Student: The target is large ribosomal subunit protein uL6: MSRIGKREISIPEKTEVIIDGNKVTVKGPLGELTREIRSEIKIKIENGIITMTPIDETVFVRSLWGTTSSHISNMIDGVNKPFEKKLIVEGVGFRADAKGKDLVMNLGFSHEVIIPIPADLTVTTEKNTITISGIDKERVGKFSADVRSNKKPEPYKGKGIRYSDEVVRRKQGKKTA

The starting design is a 76-residue minibinder: SRLIAQVAVLTDEVEADFLLDLSFGPMTKRQIANIFDVIDIIEEAVEKAGLTDRSSRRSLRKLRRMRRRLERIENQ

Modelled complex:
Amino acid sequence: MSRIGKREISIPEKTEVIIDGNKVTVKGPLGELTREIRSEIKIKIENGIITMTPIDETVFVRSLWGTTSSHISNMIDGVNKPFEKKLIVEGVGFRADAKGKDLVMNLGFSHEVIIPIPADLTVTTEKNTITISGIDKERVGKFSADVRSNKKPEPYKGKGIRYSDEVVRRKQGKKTA
Amino acid sequence: SRLIAQVAVLTDEVEADFLLDLSFGPMTKRQIANIFDVIDIIEEAVEKAGLTDRSSRRSLRKLRRMRRRLERIENQ
Repeated sequence: MSRIGKREISIPEKTEVIIDGNKVTVKGPLGELTREIRSEIKIKIENGIITMTPIDETVFVRSLWGTTSSHISNMIDGVNKPFEKKLIVEGVGFRADAKGKDLVMNLGFSHEVIIPIPADLTVTTEKNTITISGIDKERVGKFSADVRSNKKPEPYKGKGIRYSDEVVRRKQGKKTA
Repeated sequence: SRLIAQVAVLTDEVEADFLLDLSFGPMTKRQIANIFDVIDIIEEAVEKAGLTDRSSRRSLRKLRRMRRRLERIENQ
């Protein structure tokens, strides 16, 4: 049973959507994104509204219709307002510094962890906070996950790299006689 | 078969979309509804086709797990 009646997307002001065959380009104040969509989804623009239509009712095409709609919405959102993830570095002696084109971290290893910052992402650091932003939701998410994976939070002390909105469940060390 | 392979691919794709959306904070009502719709489509296809193979059962477990998480989010 469908929870969405129509898959229509309004194009905001200052945003241009160009359809060239199966290639969708979204241009906005923050830049542009391009995505090739499956030919099983027909896309058109009328009166500033994007409509997407599946060519048939197969499970494959109906599912593509939903995922394609989500991806186009993310592109429009991203070129108008950047996606952002904040990571918190916790631990004695742990540090993270965005230095030029690299994120340089000290995480208790015998060496620094140096991660190149992708050209399409902005990474800033302040104290123990790493802020990752960009117009491409998937790339912001992936880079954030990659950074966190270098030192996932520990259960007992909570040290490591966590998402700012992540609740790290710490085992209570409470032992009572 | 082709349907079995399609179910697996689509399940992994919707799972990736769900986890990505969830990682960016509270999902909007539209995002939640879209993920539910895709889950429902895939589950219906498995049921109507009578798929009981190992791959389809794995897909159903993933879909059921996502549904439970979405229901909790929607009730918050």

Where do they meet?

Tutor: Binder helices 1 and 2 cover the target's helical stretch from V59 to S73, its loop around R7, and a patch including F83 to K85, K137 and E138. All structures and binding effects here are predictions, not measurements. Each variant is compared with the parent sequence, the best design so far.

Student: Binder D21 forms a salt bridge with target K137, while D37 pairs with target R7 and hydrogen-bonds to S2, R3 and I4. What's the predicted verdict on D21L with D37A?

Tutor: Unfavorable: much weaker binding, with no reliable pose. Both carboxylates are gone, which probably leaves the basic target surface without its partners.

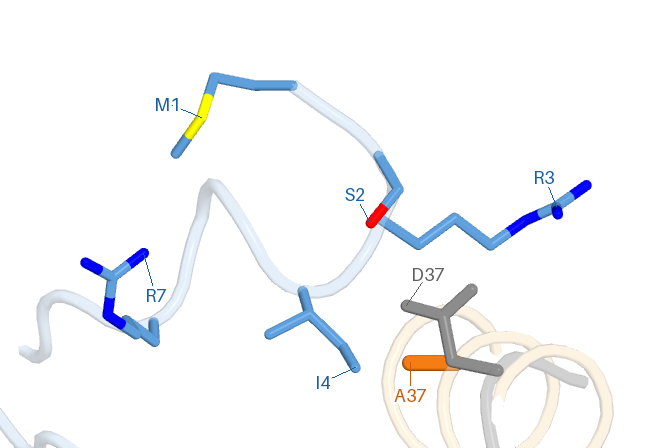
Binder D37A near target S2, R3, I4 and R7, with the old side chain gray, the new orange and the target blue. Here and below, any dashes link polar atoms that lie close in one sampled model; some don't hold up in repeat predictions, and the text doesn't count them.

Student: Binder Q31 grazes target K137, and A33 rests against target R3 and I4. Sort Q31R with A33G: stronger, weaker or unchanged?

Tutor: Much weaker, by prediction, and its placement is uncertain. Arginine may repel K137, and glycine may loosen the helix.

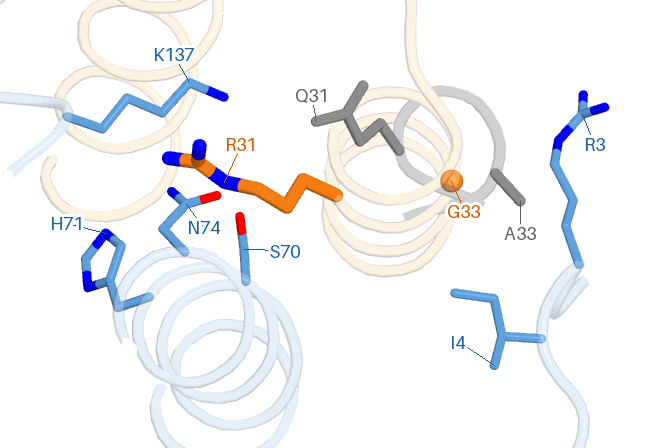
Q31R and A33G laid onto the parent's pose, near target R3, I4 and K137.

Student: Binder V38 lies against target S63, and K48 has no lasting contact. Is V38R with K48E expected to increase affinity?

Tutor: Yes, an increase is expected, and this becomes the parent sequence. R38 reaches target G66 and T67 and hydrogen-bonds to T67, although binder D17 loses its bond to target H71. E48 makes no lasting contact either. Arginine's reach and polar tip plausibly explain the gain, but neither replacement is isolated.

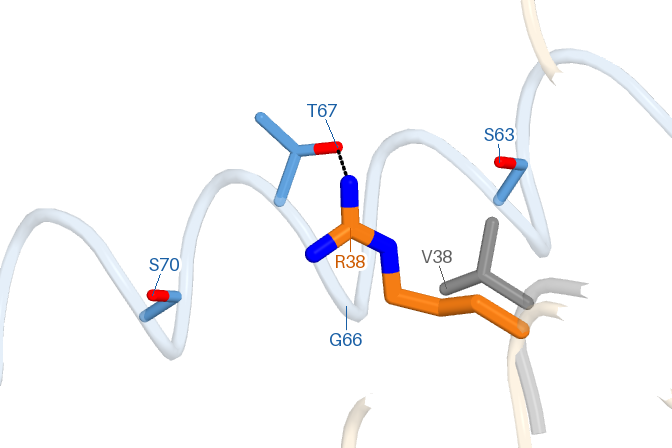
V38R beside target S63, G66, T67 and S70.

Student: Binder F24 nestles among target F83, E84, K85, K137, V140 and G141, and D37 pairs with target R7. Is modelled binding preserved with F24D and D37A?

Tutor: No, it's greatly reduced, with no dependable pose. Aspartate probably suits the ring's partly nonpolar pocket poorly, and alanine cannot form a salt bridge.

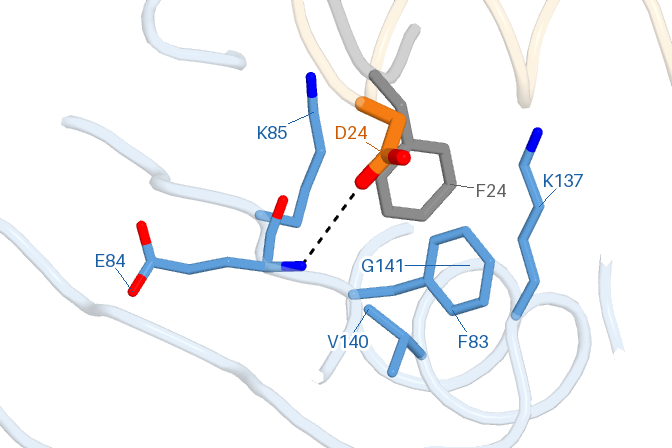
F24D among target F83, E84, K85, K137, V140 and G141.

Student: Binder L20 leans on target K137 and E138, while R30 brushes target I4, K6 and E8. What's the computed verdict on L20I with R30Y?

Tutor: Unfavorable: weaker binding. I20 keeps the same partners, and Y30 contacts target I4 and hydrogen-bonds to R7 and S69. These contacts don't explain the decline.

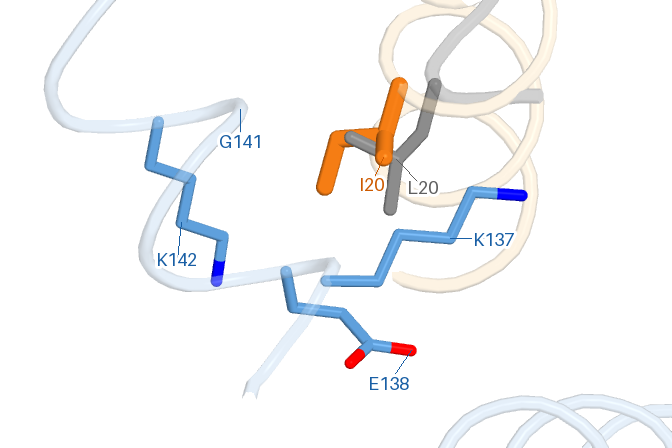
L20I beside target K137, E138, G141 and K142.

Student: Binder Q6 skims target V59 and F60, and R38 bonds to target T67. Which bin do predictions give Q6L with R38H?

Tutor: Weaker binder. L6 meets target V59, but H38 bonds to S63 instead of T67, perhaps because it is shorter. Binder L10 and L20 also lose contact with target F60 and E138, respectively.

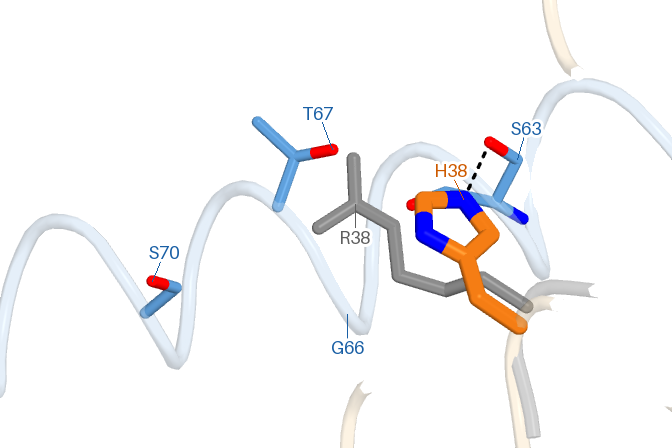
R38H near target S63, G66, T67 and S70.

Student: With binder F24 in its pocket and R38 on target G66 and T67, should F24W with R38Q raise affinity?

Tutor: No; a large decrease is expected, and the pose is unresolved. Tryptophan may be too bulky, and glutamine lacks arginine's reach and charge.

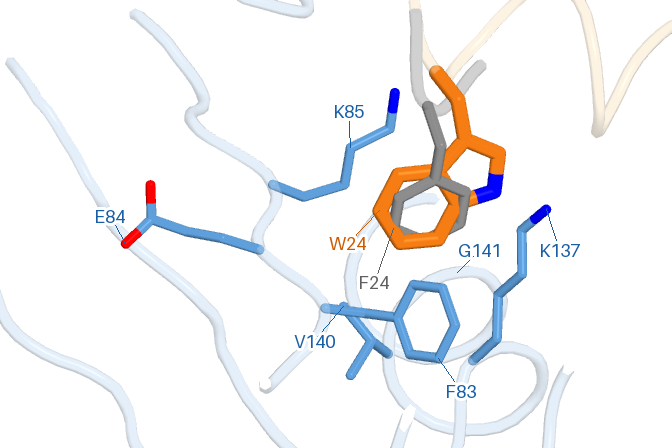
F24W among target F83, K85, K137 and V140.

Student: Binder N34 touches target I4 and bonds to the G66 backbone, next to R38's bond with target T67. Does predicted binding survive N34R with R38E?

Tutor: No, it falls sharply. R34 lies against target I4 and S70, while E38 bonds to S63. Losing both hydrogen bonds at G66 and T67 is a likely cause.

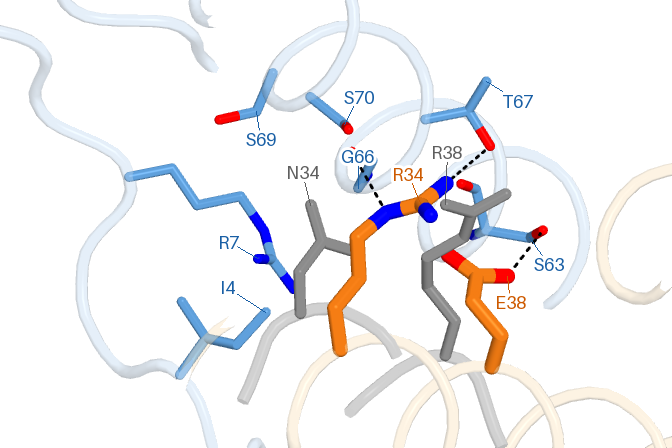
N34R and R38E near target I4, S63, G66, T67 and S70.

Student: Binder Q6 is just within reach of target V59 and F60, and L20 rests on target K137 and E138. What do predictions say about Q6Y with L20R?

Tutor: Unfavorable: far weaker binding. Y6 meets target F60, but R20 only grazes E138, and binder D37 loses its bonds to target S2 and R3. Those distant losses suggest a subtly disturbed fit.

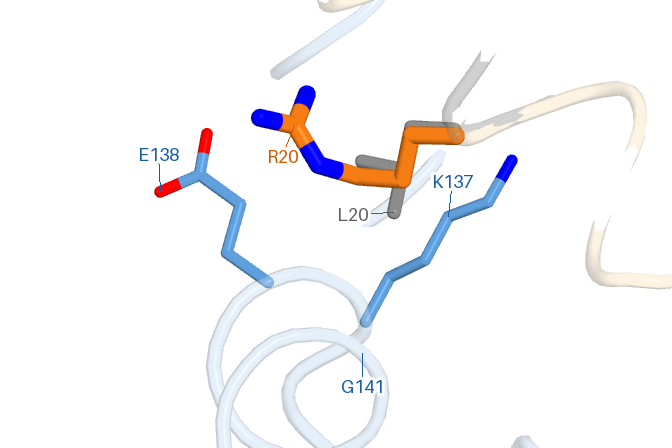
L20R beside target K137, E138 and G141.

Student: Binder D17 lightly touches target T67 and H71, and L20 still sits on target K137 and E138. How would you sort D17E with L20K?

Tutor: As a stronger binder in the model, so it becomes the parent sequence. E17 hydrogen-bonds to target S70, presumably helped by its extra methylene. K20 only brushes K137 and E138, and binder S23 now bonds to target K85 through its side chain rather than its backbone. The credit can't be divided between the replacements.

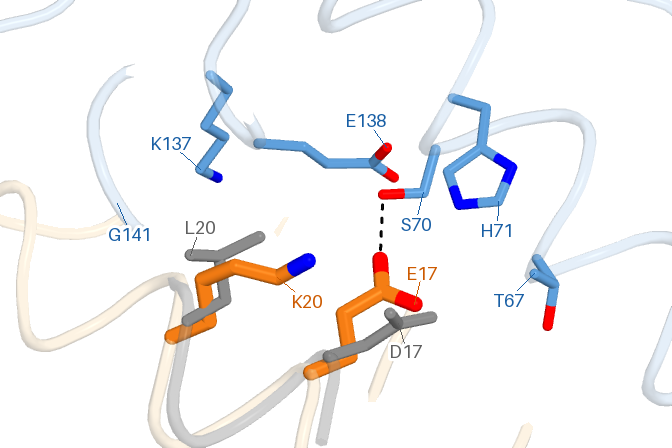
L20K and D17E near target T67, S70, K137 and E138.

Student: Binder R38 covers target G66 and T67, and I41 lies against target V59 and R62. Is a gain expected from R38I with I41Y?

Tutor: No; a large decrease is expected. Y41 bonds to target R7 and contacts R62 and W65, leaving V59. I38 retains only G66. The new contacts apparently can't make up for losing V59 and T67.

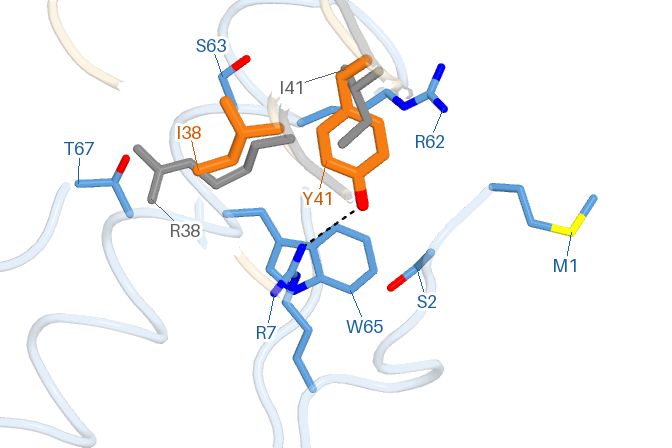
I41Y and R38I near target R7, R62, W65 and T67.

Student: Binder F24 fills the pocket by target F83 and V140, while I42 skims target V59 and S63. Is computed binding preserved with F24V and I42M?

Tutor: No, it's much reduced, and no trustworthy pose emerges. Valine is nonpolar but may be too small to stand in for the ring.

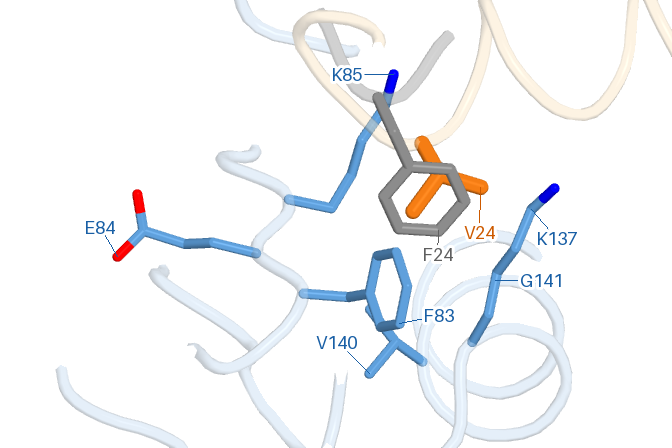
F24V among target F83, K85, K137 and V140.

Student: Binder S23 bonds to target K85, and Q31 grazes target K137. What's the modelled verdict on S23Q with Q31D?

Tutor: Unfavorable: much weaker binding, in a shifted pose. Q23 makes a backbone hydrogen bond with target Y163, and D31 pairs with K137. Meanwhile binder D21 loses K137, E17 loses target S70, and F24 leaves target F83 and meets A145. The new salt bridge seems to displace the old one.

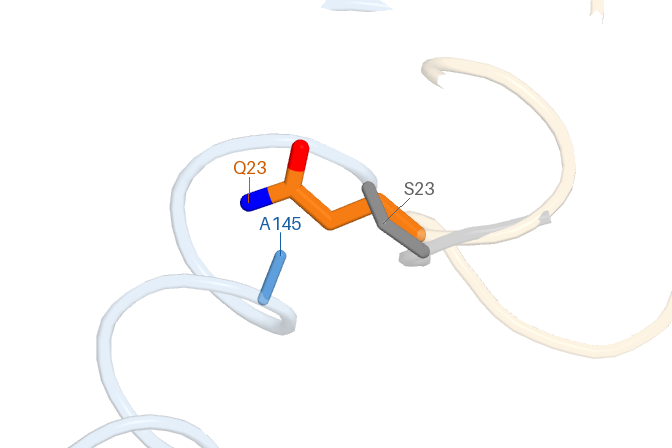
S23Q with target A145, the old binder laid onto the new pose.

Student: Binder E17 bonds to target S70, and E44 pairs with target R62. Where does E17Q with E44D fall?

Tutor: Among the much weaker binders, as predicted. Q17 hardly reaches S70, and D44 has no lasting partner. Aspartate is probably too short for R62, and neutral glutamine may accept a hydrogen bond less well.

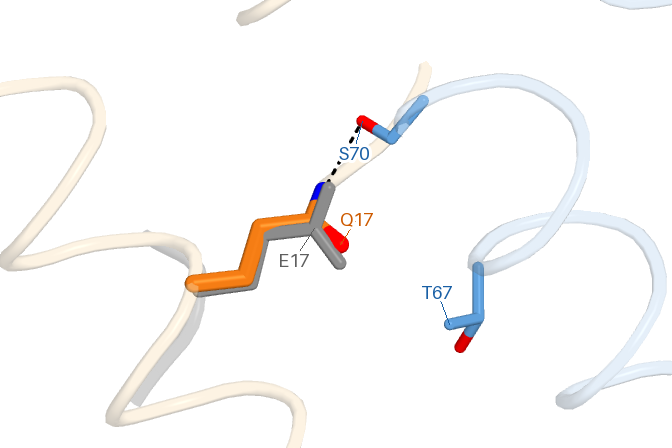
E17Q beside target T67 and S70.

Student: Binder K20 brushes target K137 and E138, and L22 brushes target D165. Is K20V with L22A expected to increase affinity?

Tutor: No; a steep decrease is expected. V20 grazes only K137, and A22 loses touch. Such faint contacts hardly explain it, though valine's poor helix propensity could contribute.

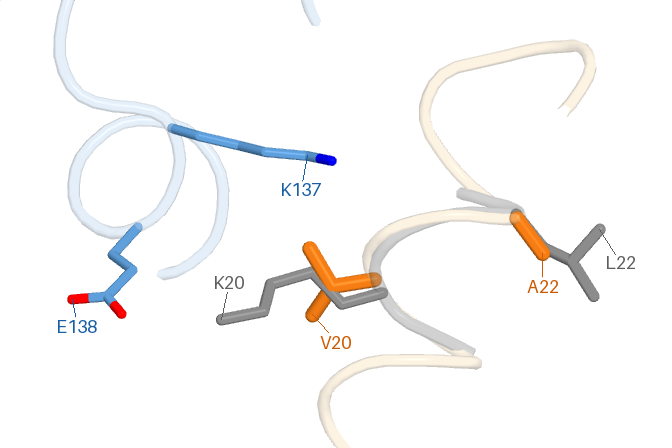
K20V and L22A near target K137 and E138.

Student: Binder L22 sits at the edge of target D165, and R38 bonds to target T67. Is binding predicted to hold with L22Q and R38F?

Tutor: No, it drops greatly, leaving the pose in doubt. Phenylalanine cannot supply that hydrogen bond, and glutamine may weaken the binder's own packing.

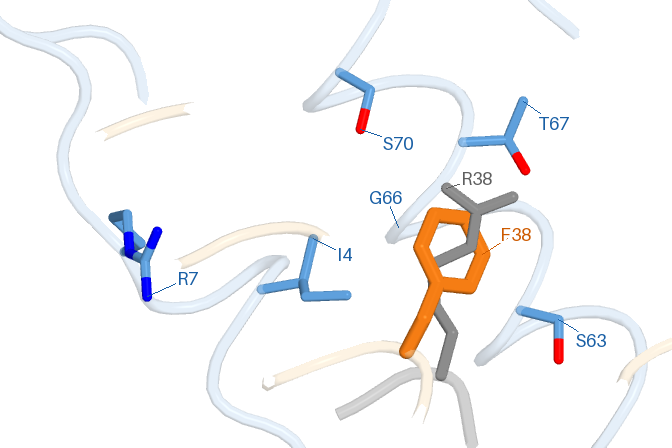
R38F near target S63, G66, T67 and S70.

Student: Binder D37 pairs with target R7, and R38 rests on target G66 and T67. What's the predicted verdict on D37E with R38E?

Tutor: Unfavorable: far weaker binding, without a credible pose. E37 keeps its charge but may alter the salt bridge's geometry, while E38 gives up arginine's hydrogen-bond donors.

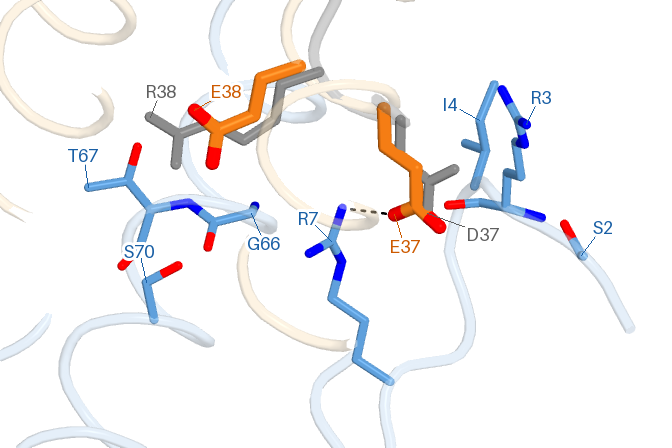
R38E and D37E near target R7, G66 and T67.

Student: Binder R30 bonds to the target's E8 backbone, and R38 to target T67. Which bin for R30Y with R38Q?

Tutor: Much weaker, according to the model. Y30 lies against target I4, and Q38 only skims S63, G66 and T67. Both arginine hydrogen bonds disappear, probably outweighing new links from binder N34 and E74 to target R7 and R3.

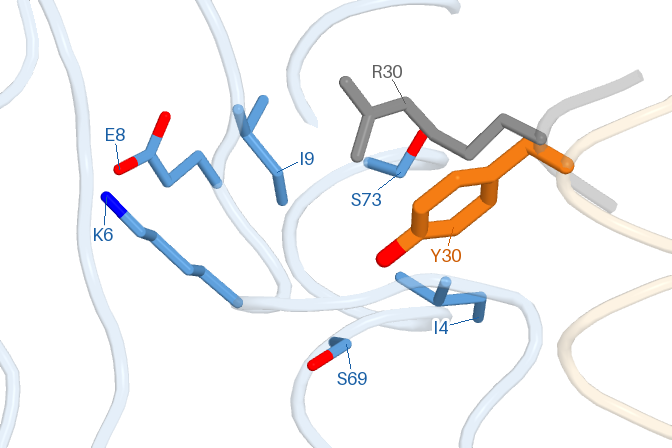
R30Y near target I4, K6, E8 and S69.

Student: Which design comes out best?

Tutor: The one carrying V38R, K48E, D17E and L20K. It has a confidently modelled interface and is predicted to bind far better than the start: SRLIAQVAVLTDEVEAEFLKDLSFGPMTKRQIANIFDRIDIIEEAVEEAGLTDRSSRRSLRKLRRMRRRLERIENQ

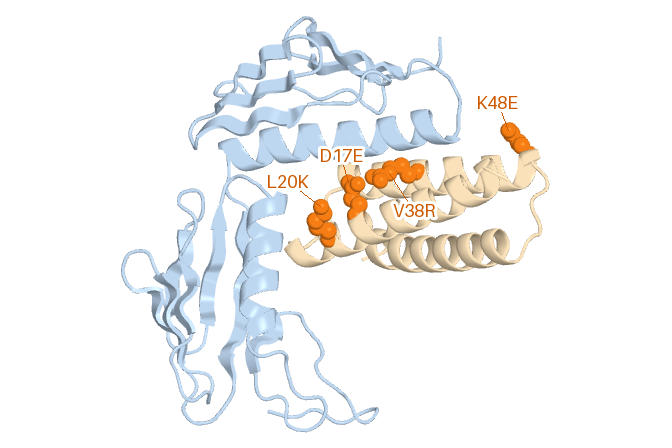
The final complex, with the target pale blue, the binder pale orange and the changed side chains as orange spheres.

Student: So what does this target want?

Tutor: The predictions favor nonpolar patches supported by polar side chains of suitable length. Binder F24 occupies the pocket by target F83 and V140, while L10, I41 and A45 cover target V59. Binder acids D21, D37 and E44 meet target K137, R7 and R62. Hydrogen bonds join binder E17 to target S70, S23 to K85, R30 to E8, N34 to G66, and R38 to T67.

They disfavor swapping the ring at 24 for something charged, smaller or bulkier, giving up arginine at 38, removing those acids, and trading established bonds for new contacts. Since replacements always come in pairs, each single-position preference remains an inference.